Target, the LEA-2 subgroup domain-containing late embryogenesis abundant protein from Phycisphaerae: MTTVDVVEVGSTANQVAIRVQLSNPTKVAIRIDTWKYSVRVRNEEVYSGEWVASITIPPESRLLTAIPAVVPLQSQPGPDSPWSVDGSLRYLETTRFSKLLFDLGLNRPSASFTASGAGMGSGGTIPSAG

Starting design, an 89-residue minibinder: SNVAEEIIDQAFEFVKTHPQFELRDMLIVPKKEDDGKDYLYLALKLVNKSKDRINIIVVRFLIDENGNTVFSSAKAYPATEGSRLADYV

Folding the sequences together gives this model.
Amino acid sequence: MTTVDVVEVGSTANQVAIRVQLSNPTKVAIRIDTWKYSVRVRNEEVYSGEWVASITIPPESRLLTAIPAVVPLQSQPGPDSPWSVDGSLRYLETTRFSKLLFDLGLNRPSASFTASGAGMGSGGTIPSAG
Amino acid sequence: SNVAEEIIDQAFEFVKTHPQFELRDMLIVPKKEDDGKDYLYLALKLVNKSKDRINIIVVRFLIDENGNTVFSSAKAYPATEGSRLADYV
């Protein structure tokens, strides 16, 4: 099953970066079609968006990537403000059969992701072990 | 034709990775079209068991003598007891 795992959420002056690990455990390459996600601060939605993607995850592989949310600094959470991120992506196996069903709306699988916390750190990069 | 085998293999892999779907039936027949040429007609019946109402998806391919897929379609139908794939083609 294709999965999306949030590994880090950070902020800059004009956006919130949601860093995710995309995992394809199957023997068929997976194409990511669209992302849909929202950001809430104190349970109030401050961003909602849908983006067309063109990312392919090779068979039995993982990819690390980031998706942005445009949230002006004044709308971003303060140090004690609770926030949450919820979203999903739609994907398909890169086969003739799967593409036919996807294009006709008969099967469009999705993977969801979520994260929450209080306050957001500066810097939109994923911490590395160095 | 090897294209028909490829599509069948893709359908088996599809239901393996999408367990709400079940491949229930398959029909492969020679067909002569209006142009007088011979084709291979491939139809697949899938059942989607995860919906509030079980539905049937019939996937169709028409394959020419060179192995090209010249037509493909898929359509969903409400599940009906006793339905045969031939009833949809």
């Amino acid at each position: 099953m294709t999965t999306v795992d949030v590994v880090e959420v950070g902020s800059t002056a004009n956006q919130v970066a949601i860093r995710v690990q995309l995992s394809n455990p199957t023997k068929v390459a997976i194409r990511i079609d669209t992302w849909k996600y929202s950001v809430r601060v104190r349970n109030e939605e401050v961003y909602s968006g849908e983006w067309v993607a063109s990312i392919t995850i090779p068979p039995e592989s993982r990819l690390l990537t980031a998706i942005p949310a445009v949230v002006p600094l004044q709308s971003q959470p303060g140090p004690d403000s609770p926030w949450s991120v919820d979203g999903s992506l739609r994907y398909l196996e890169t086969t003739r059969f799967s593409k036919l069903l996807f294009d006709l709306g008969l099967n469009r699988p999705s993977a969801s992701f979520t994260a929450s916390g209080a306050g957001m750190g500066s810097g939109g990069t994923i911490p590395s072990a160095g | 034709s090897n294209v028909a085998e490829e599509i069948i293999d893709q359908a088996f892999e599809f239901v393996k990775t999408h367990p709400q779907f079940e491949l229930r039936d398959m029909l492969i027949v020679p067909k002569k079209e209006d142009d007088g040429k011979d084709y291979l007609y491939l139809a697949l019946k899938l059942v989607n068991k995860s919906k509030d109402r079980i539905n049937i998806i019939v996937v169709r391919f028409l394959i020419d003598e060179n192995g090209n897929t010249v037509f493909s379609s898929a359509k969903a139908y409400p599940a009906t007891e006793g339905s045969r794939l031939a009833d949809y083609v």

The target site centred on a helical stretch bearing Arg96, Phe97, Ser98, Leu100, Leu101 and Leu104. Glu93 on a strand and Thr95 in a loop preceded it, and the loop residues Leu106 and Asn107 followed. Every structure and binding outcome here came from computation, and none was measured.

The starting design, which could not be placed reliably on the target, served as the first best design so far. All mutations were in the binder, and they were carried forward only where stated.

Round 1 changed Val59 to Ile in the third strand. The variant showed reduced predicted binding. Isoleucine adds a carbon to a branched hydrophobic side chain, but neither design had a trustworthy pose, so no contact could explain the loss.

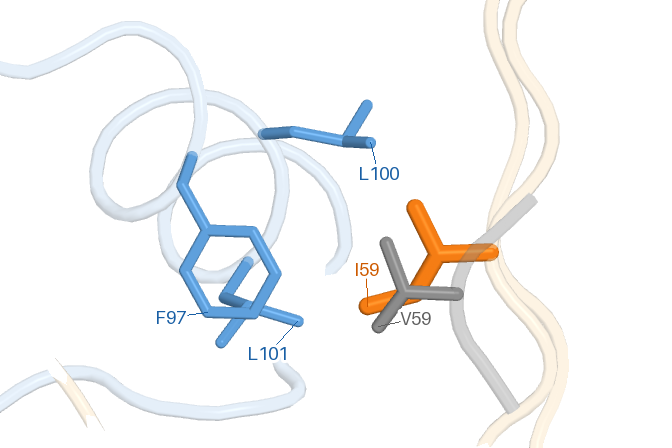
Val59 to Ile near Phe97, Leu100 and Leu101, with the old side chain gray, the new one orange and target residues blue. The close-ups each come from a single predicted structure, whose polar contacts are dashed; the description keeps to bonds found in a majority of the models.

Round 2 changed Ala11 to Met in the first helix. Predicted binding was impaired. Methionine needs much more room than alanine, although with both poses uncertain, crowding was only a possibility.

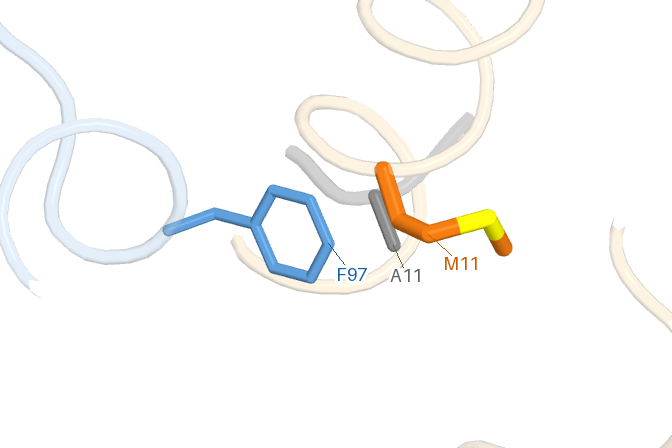
Ala11 to Met near target Phe97.

Round 3 changed Gln10 to Arg in the same helix. Relative to the best design so far, the variant was predicted to bind worse. A neutral amide became a longer, positively charged group, and the binder still found no settled position.

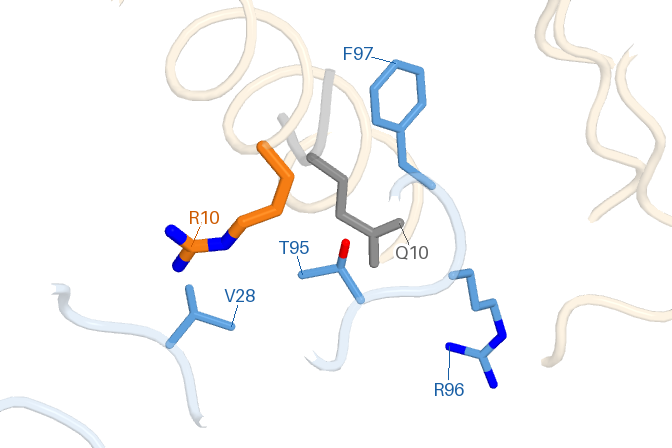
Gln10 to Arg near target Val28, Thr95, Arg96 and Phe97.

Round 4 combined Gln20 to Met in a loop, Phe61 to Gln in the third strand and Lys75 to Leu in the fourth. With these mutations, binding was expected to be poorer. Two polar side chains became hydrophobic and an aromatic one became polar, but their effects could not be separated, and the pose remained uncertain.

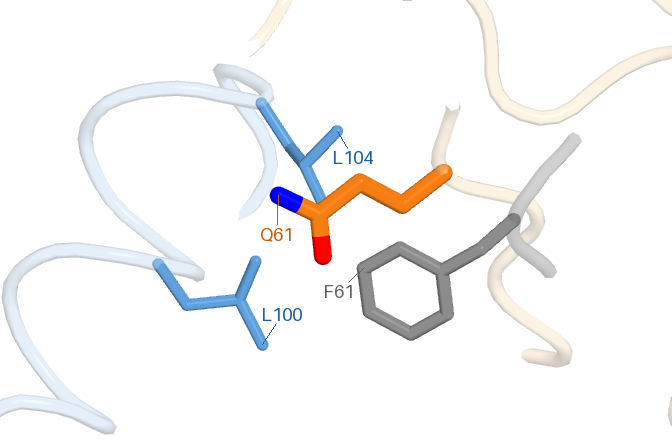
Phe61 to Gln near target Leu100 and Leu104, with the old binder laid onto the new pose.

Round 5 changed Asn68 to Lys in the fourth strand. The variant showed essentially unchanged predicted binding. The added positive charge did not resolve the pose, and the starting design stayed in place.

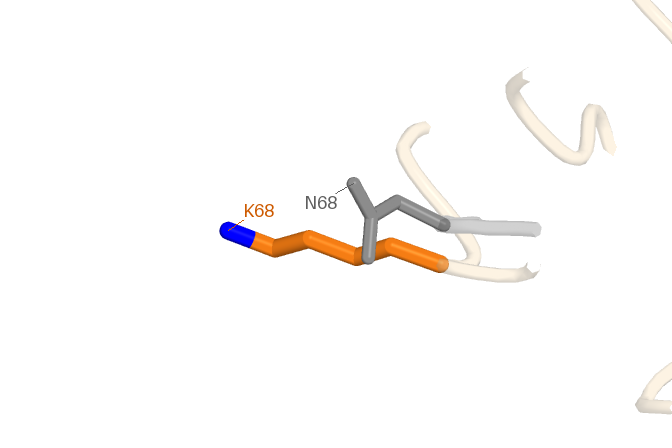
Asn68 to Lys, with no target residue close enough to draw.

Round 6 changed Pro30 to Lys in the first strand. Predicted binding was improved, and the binder now took a credible pose. Lys30 itself made no consistent contact with the target, so the benefit was probably indirect. Proline restricts the backbone and lacks the amide hydrogen used in strand pairing, and replacing it may have steadied the sheet. This variant became the best design so far.

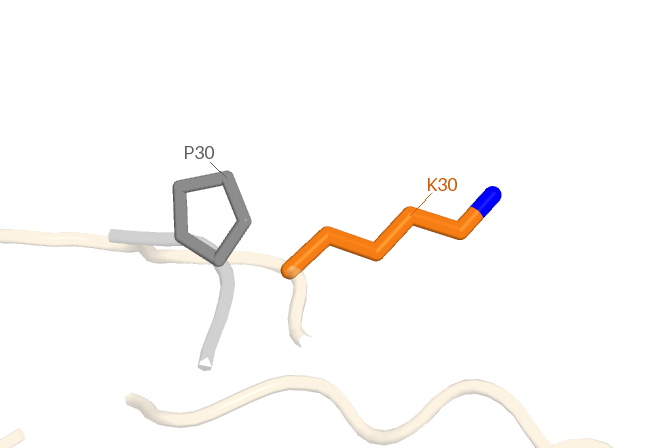
Pro30 to Lys, with no target residue close enough to draw.

Round 7 changed His18 to Asp in the loop after the first helix. The variant was predicted to bind worse than the Lys30 design. His18 had rested against the target's Glu93, and with aspartate the pose became unreliable. Repulsion between two neighbouring carboxylates was a plausible cause.

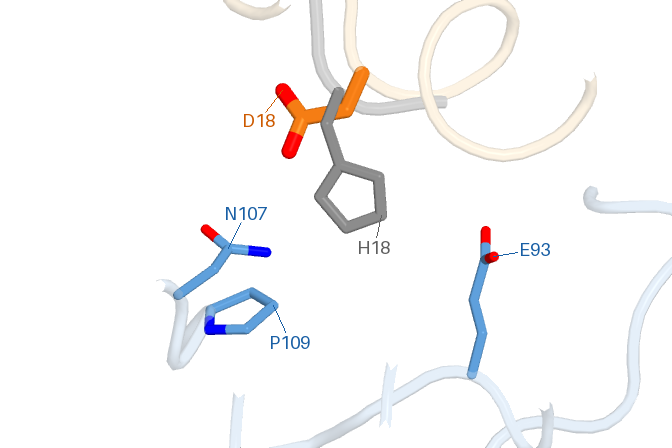
His18 to Asp near target Glu93, Asn107 and Pro109.

Round 8 changed Gln10 to Thr. With this mutation, binding was expected to be far poorer, and no dependable pose survived. Gln10 had lain against the target's Thr95 and hydrogen bonded to the backbone of Arg96 and Phe97. Backbone groups at the start of a helix often need an outside partner, and threonine was probably too short to supply one. Arginine's earlier result suggested that length alone was not enough either.

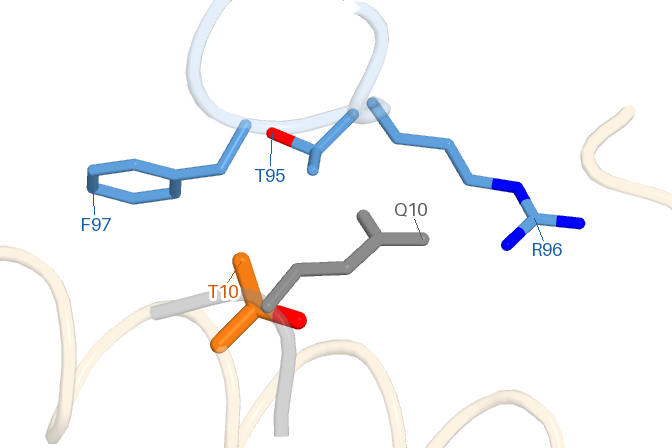
Gln10 to Thr near target Thr95, Arg96 and Phe97.

Round 9 combined Gln10 to Glu with Ile57 to Val and Val59 to Ile, both in the third strand. The variant showed reduced predicted binding and an uncertain pose. Glutamate kept glutamine's reach but exchanged the amide for a charge. Ile57 had touched the target's Leu106 and Val59 its Phe97, so hydrophobic fit could also have suffered. No single mutation could be blamed.

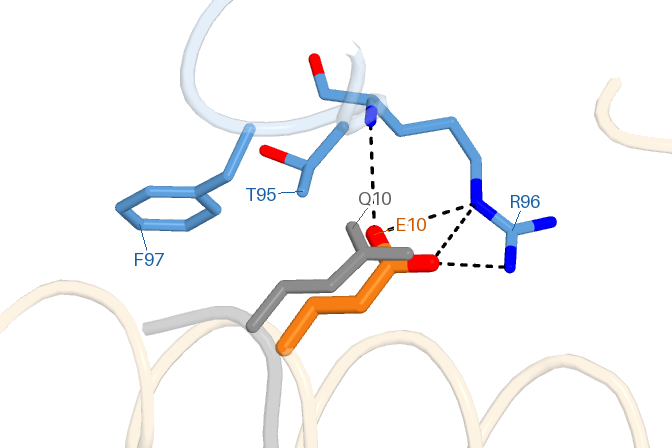
Gln10 to Glu near target Thr95, Arg96 and Phe97.

Round 10 combined Ile7 to Glu in the first helix, Phe21 to Leu in the first strand and Ser73 to Tyr in the fourth. Predicted binding was severely impaired, and the binder lost its defined position. On the target, Ile7 had met Arg96, Phe21 had met Asn107, and Ser73 had grazed Leu100 and Leu104. Although glutamate can pair with arginine, that possibility did not rescue a set that also removed one ring and introduced another at a small residue's position.

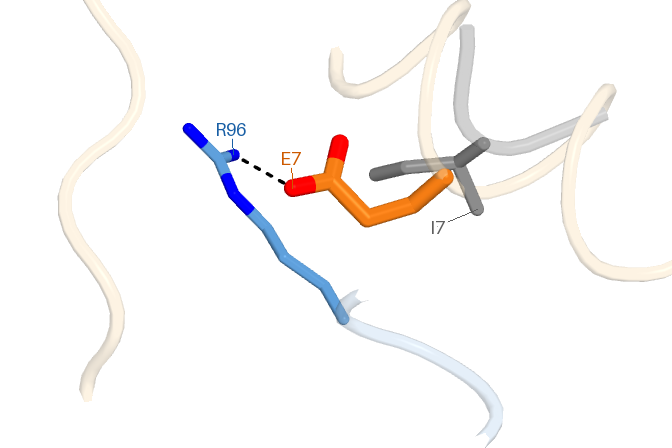
Ile7 to Glu near target Arg96.

Round 11 combined Glu13 to Asp in the first helix, Gln20 to Asn and Phe61 to Trp. Relative to the best design so far, the variant was predicted to bind worse, with no convincing pose. Glu13 had only brushed the target's Lys27 and Val28, and Gln20 its Asn107, whereas Phe61 had nestled against Arg96, Phe97 and Leu100. The larger tryptophan may have fitted badly, though the shortened polar side chains could also have contributed.

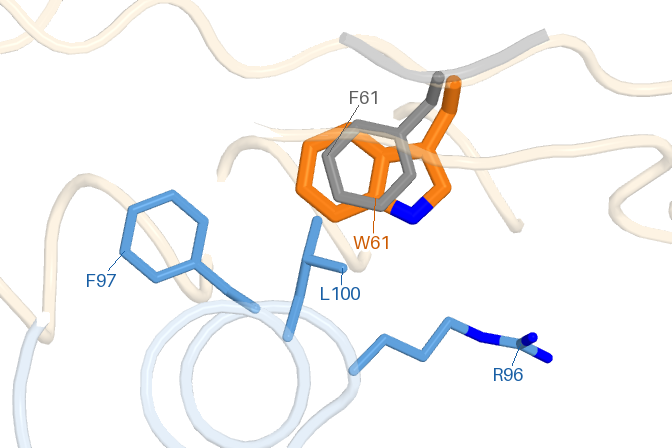
Phe61 to Trp near target Arg96, Phe97 and Leu100.

Round 12 combined Glu13 to Lys, Thr17 to Glu and Phe61 to Trp. With these mutations, binding was expected to be much poorer, and the pose was again unresolved. Thr17, in the first helix, had touched the target's Thr26 and hydrogen bonded to Glu93. Glutamate there risked repelling Glu93, while Lys13 brought a positive charge near the target's Lys27. Tryptophan had now appeared in two losing sets, but never alone.

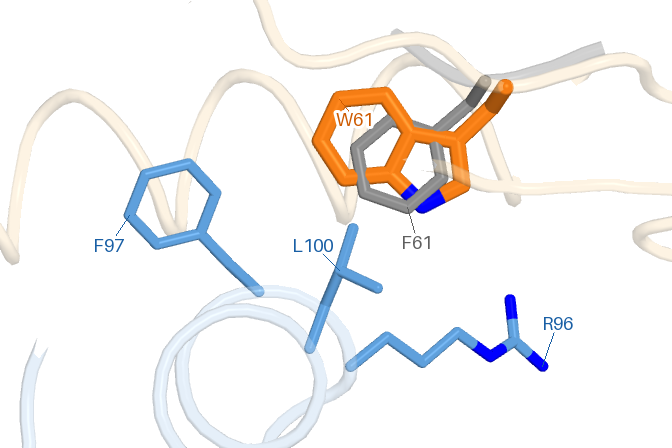
Phe61 to Trp, from the round 12 variant, near target Arg96, Phe97 and Leu100.

Round 13 combined Phe14 to Leu in the first helix, Leu46 to Phe in the second strand and Ala74 to Leu in the fourth. The variant showed greatly reduced predicted binding and could not be placed with confidence. Phe14 had contacted the target's Phe97, Leu101 and Asn107, Leu46 its Phe97, and Ala74 its Leu100. All three positions stayed hydrophobic, so the redistribution of bulk was the likely problem.

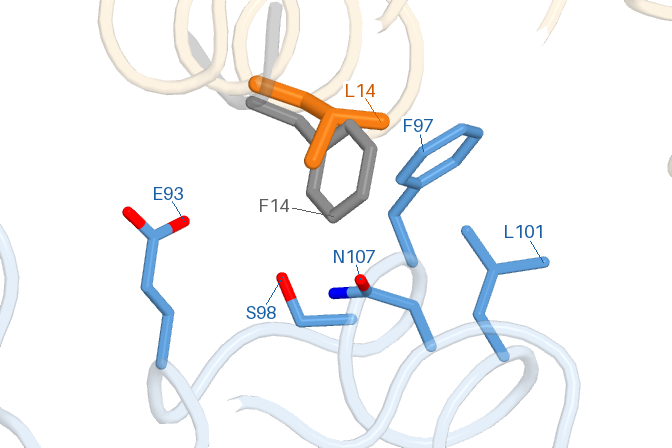
Phe14 to Leu near target Glu93, Phe97, Ser98, Leu101 and Asn107, with the variant laid onto the earlier design's pose.

Round 14 changed Phe14 to Thr alone. Predicted binding was greatly improved. Threonine kept the contact with the target's Phe97, gave up Leu101 and Asn107, and the pose shifted. The binder's Val3 and Glu6 now met Arg96, with Glu6 forming a salt bridge. Meanwhile, Thr17 lost its hydrogen bond to Glu93, His18 its contact with Glu93, and Leu46 its contact with Phe97.

The smaller side chain may have let the helix settle into a better position against Arg96, a reminder that one mutation can rearrange contacts well beyond its own. Thr14 joined Lys30 in the best design so far.

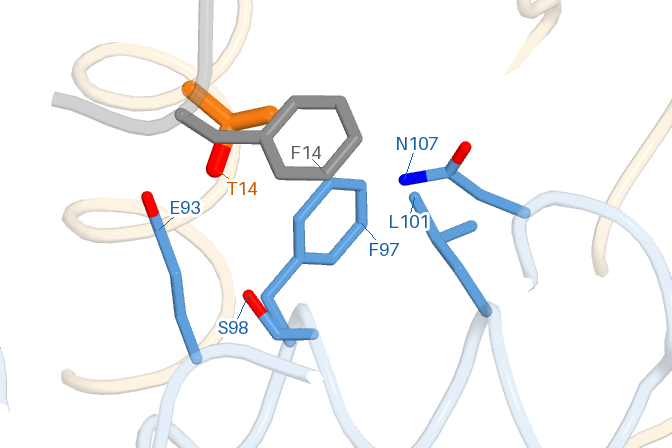
Phe14 to Thr near target Glu93, Phe97, Ser98, Leu101 and Asn107.

Round 15 combined Thr14 to Phe with Asp52 to Gly and Val59 to Ile, both in the third strand. The variant was predicted to bind better than the Thr14 design. Phe14 kept the contact with the target's Phe97 and regained Leu101. Ile59 lay against Leu100, as valine had in the shifted pose, and neither residue at position 52 contacted the target consistently. Elsewhere, the binder's Leu44 reached Phe97 and Phe71 reached Leu100, while Arg53 lost a hydrogen bond to the backbone of Leu106.

Fuller coverage of the hydrophobic helix may have explained the gain, but no one mutation could take the credit. The Glu6 salt bridge persisted, so phenylalanine was compatible with it after all. Ile59 had been unfavourable in the starting design, suggesting that both positions depended on context. All three mutations were carried forward.

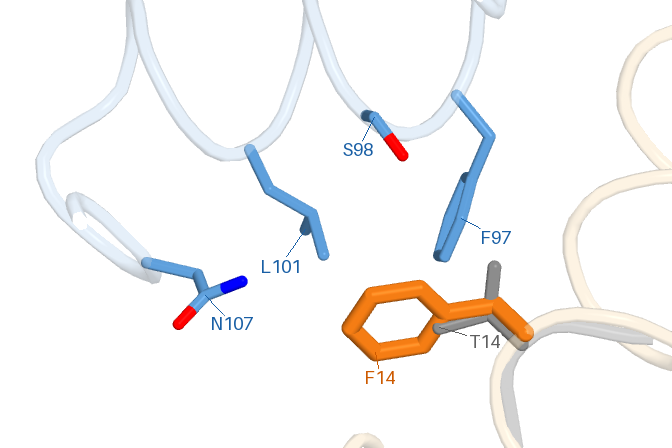
Thr14 to Phe near target Phe97, Ser98, Leu101 and Asn107.

Round 16 combined Glu6 to Asp, Gln10 to Tyr and, in the third strand, Asn55 to Leu. With these mutations, binding was expected to be far poorer, and the pose was no longer reliable. Aspartate shortened the side chain that paired with the target's Arg96, tyrosine removed the amide that bonded to the backbone of Arg96 and Phe97, and leucine replaced a polar residue touching Leu106. Disturbing both polar anchors was a likely cause, though none of the three was tested alone.

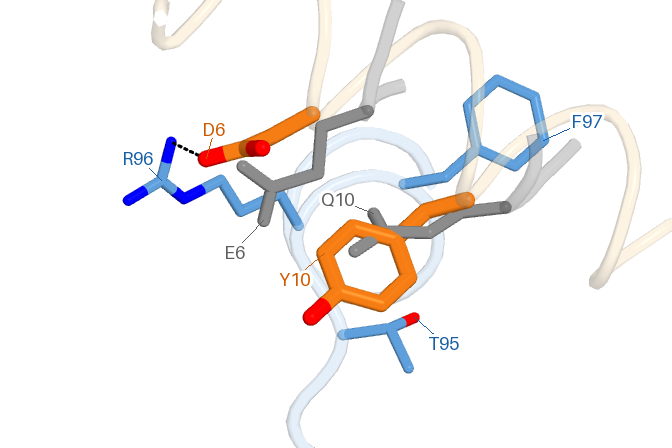
Gln10 to Tyr and Glu6 to Asp near target Thr95, Arg96 and Phe97.

Round 17 changed Lys75 to Glu. The variant showed sharply reduced predicted binding and no secure pose. Lys75 had only skimmed the target's Leu104, so its contacts did not explain a loss this large.

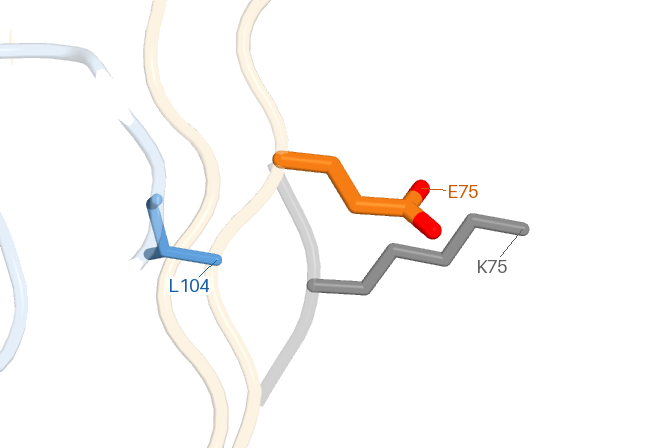
Lys75 to Glu near target Leu104, with the variant laid onto the earlier design's pose.

Round 18 changed Leu44 to Arg in the second strand. Predicted binding was roughly preserved. Leu44 had touched the target's Phe97, whereas arginine made no lasting contact. The binder's Leu46 moved from Leu101 to Leu106 and Ala74 met Leu100, which may have compensated. The mutation was not kept.

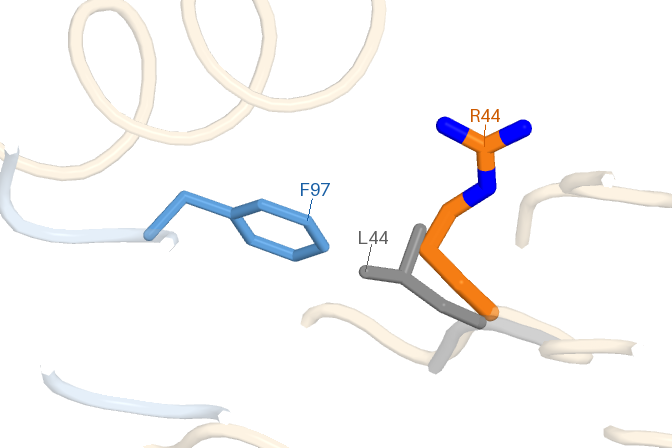
Leu44 to Arg near target Phe97.

The best design overall came from round 15 and differed from the start by Pro30 to Lys, Asp52 to Gly and Val59 to Ile. It had a confidently modelled interface and far better predicted binding than the starting design.

Final design: SNVAEEIIDQAFEFVKTHPQFELRDMLIVKKKEDDGKDYLYLALKLVNKSKGRINIIVIRFLIDENGNTVFSSAKAYPATEGSRLADYV

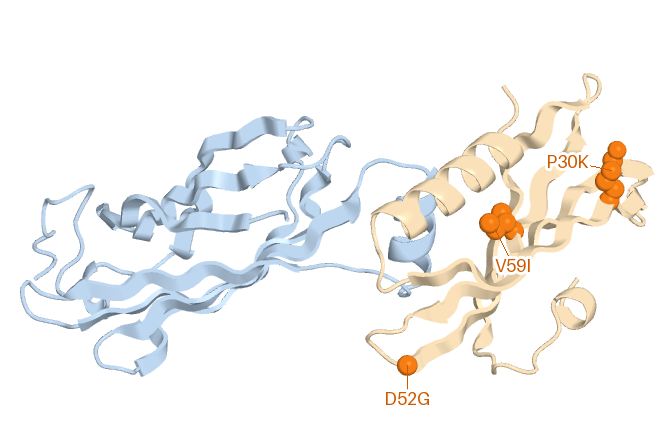
The final complex, with the target pale blue, the binder pale orange and side chains that differ from the start shown as orange spheres.

The predictions favoured a binder that anchored the start of the target's helix with polar groups and covered its hydrophobic face. Glutamine at binder position 10 bonded to the backbone of Arg96 and Phe97, and every variant replacing it fared worse. Target Arg96 was served by a glutamate at position 6, with the hydrophobic Val3 and Ile7 alongside. At the edges, the binder's His18 hydrogen bonded to Glu93 and its Phe21 lay against Asn107.

The remaining contacts were mostly nonpolar. The binder's Ala11, Phe14 and Leu44 covered Phe97, Phe14 and Leu46 covered Leu101, and Ile59 and Phe71 covered Leu100. Asn55, Ile57 and Ala76 met Leu106, with Ala76 also reaching Leu104. Position 14 could take threonine or phenylalanine, depending on context, and Leu44 was replaceable.

The predictions also favoured lysine over proline at position 30 and over glutamate at position 75. They argued against an acid at position 18 beside the target's Glu93 and, more tentatively, against an acid at position 17 or added bulk at positions 11, 46, 61, 73 and 74.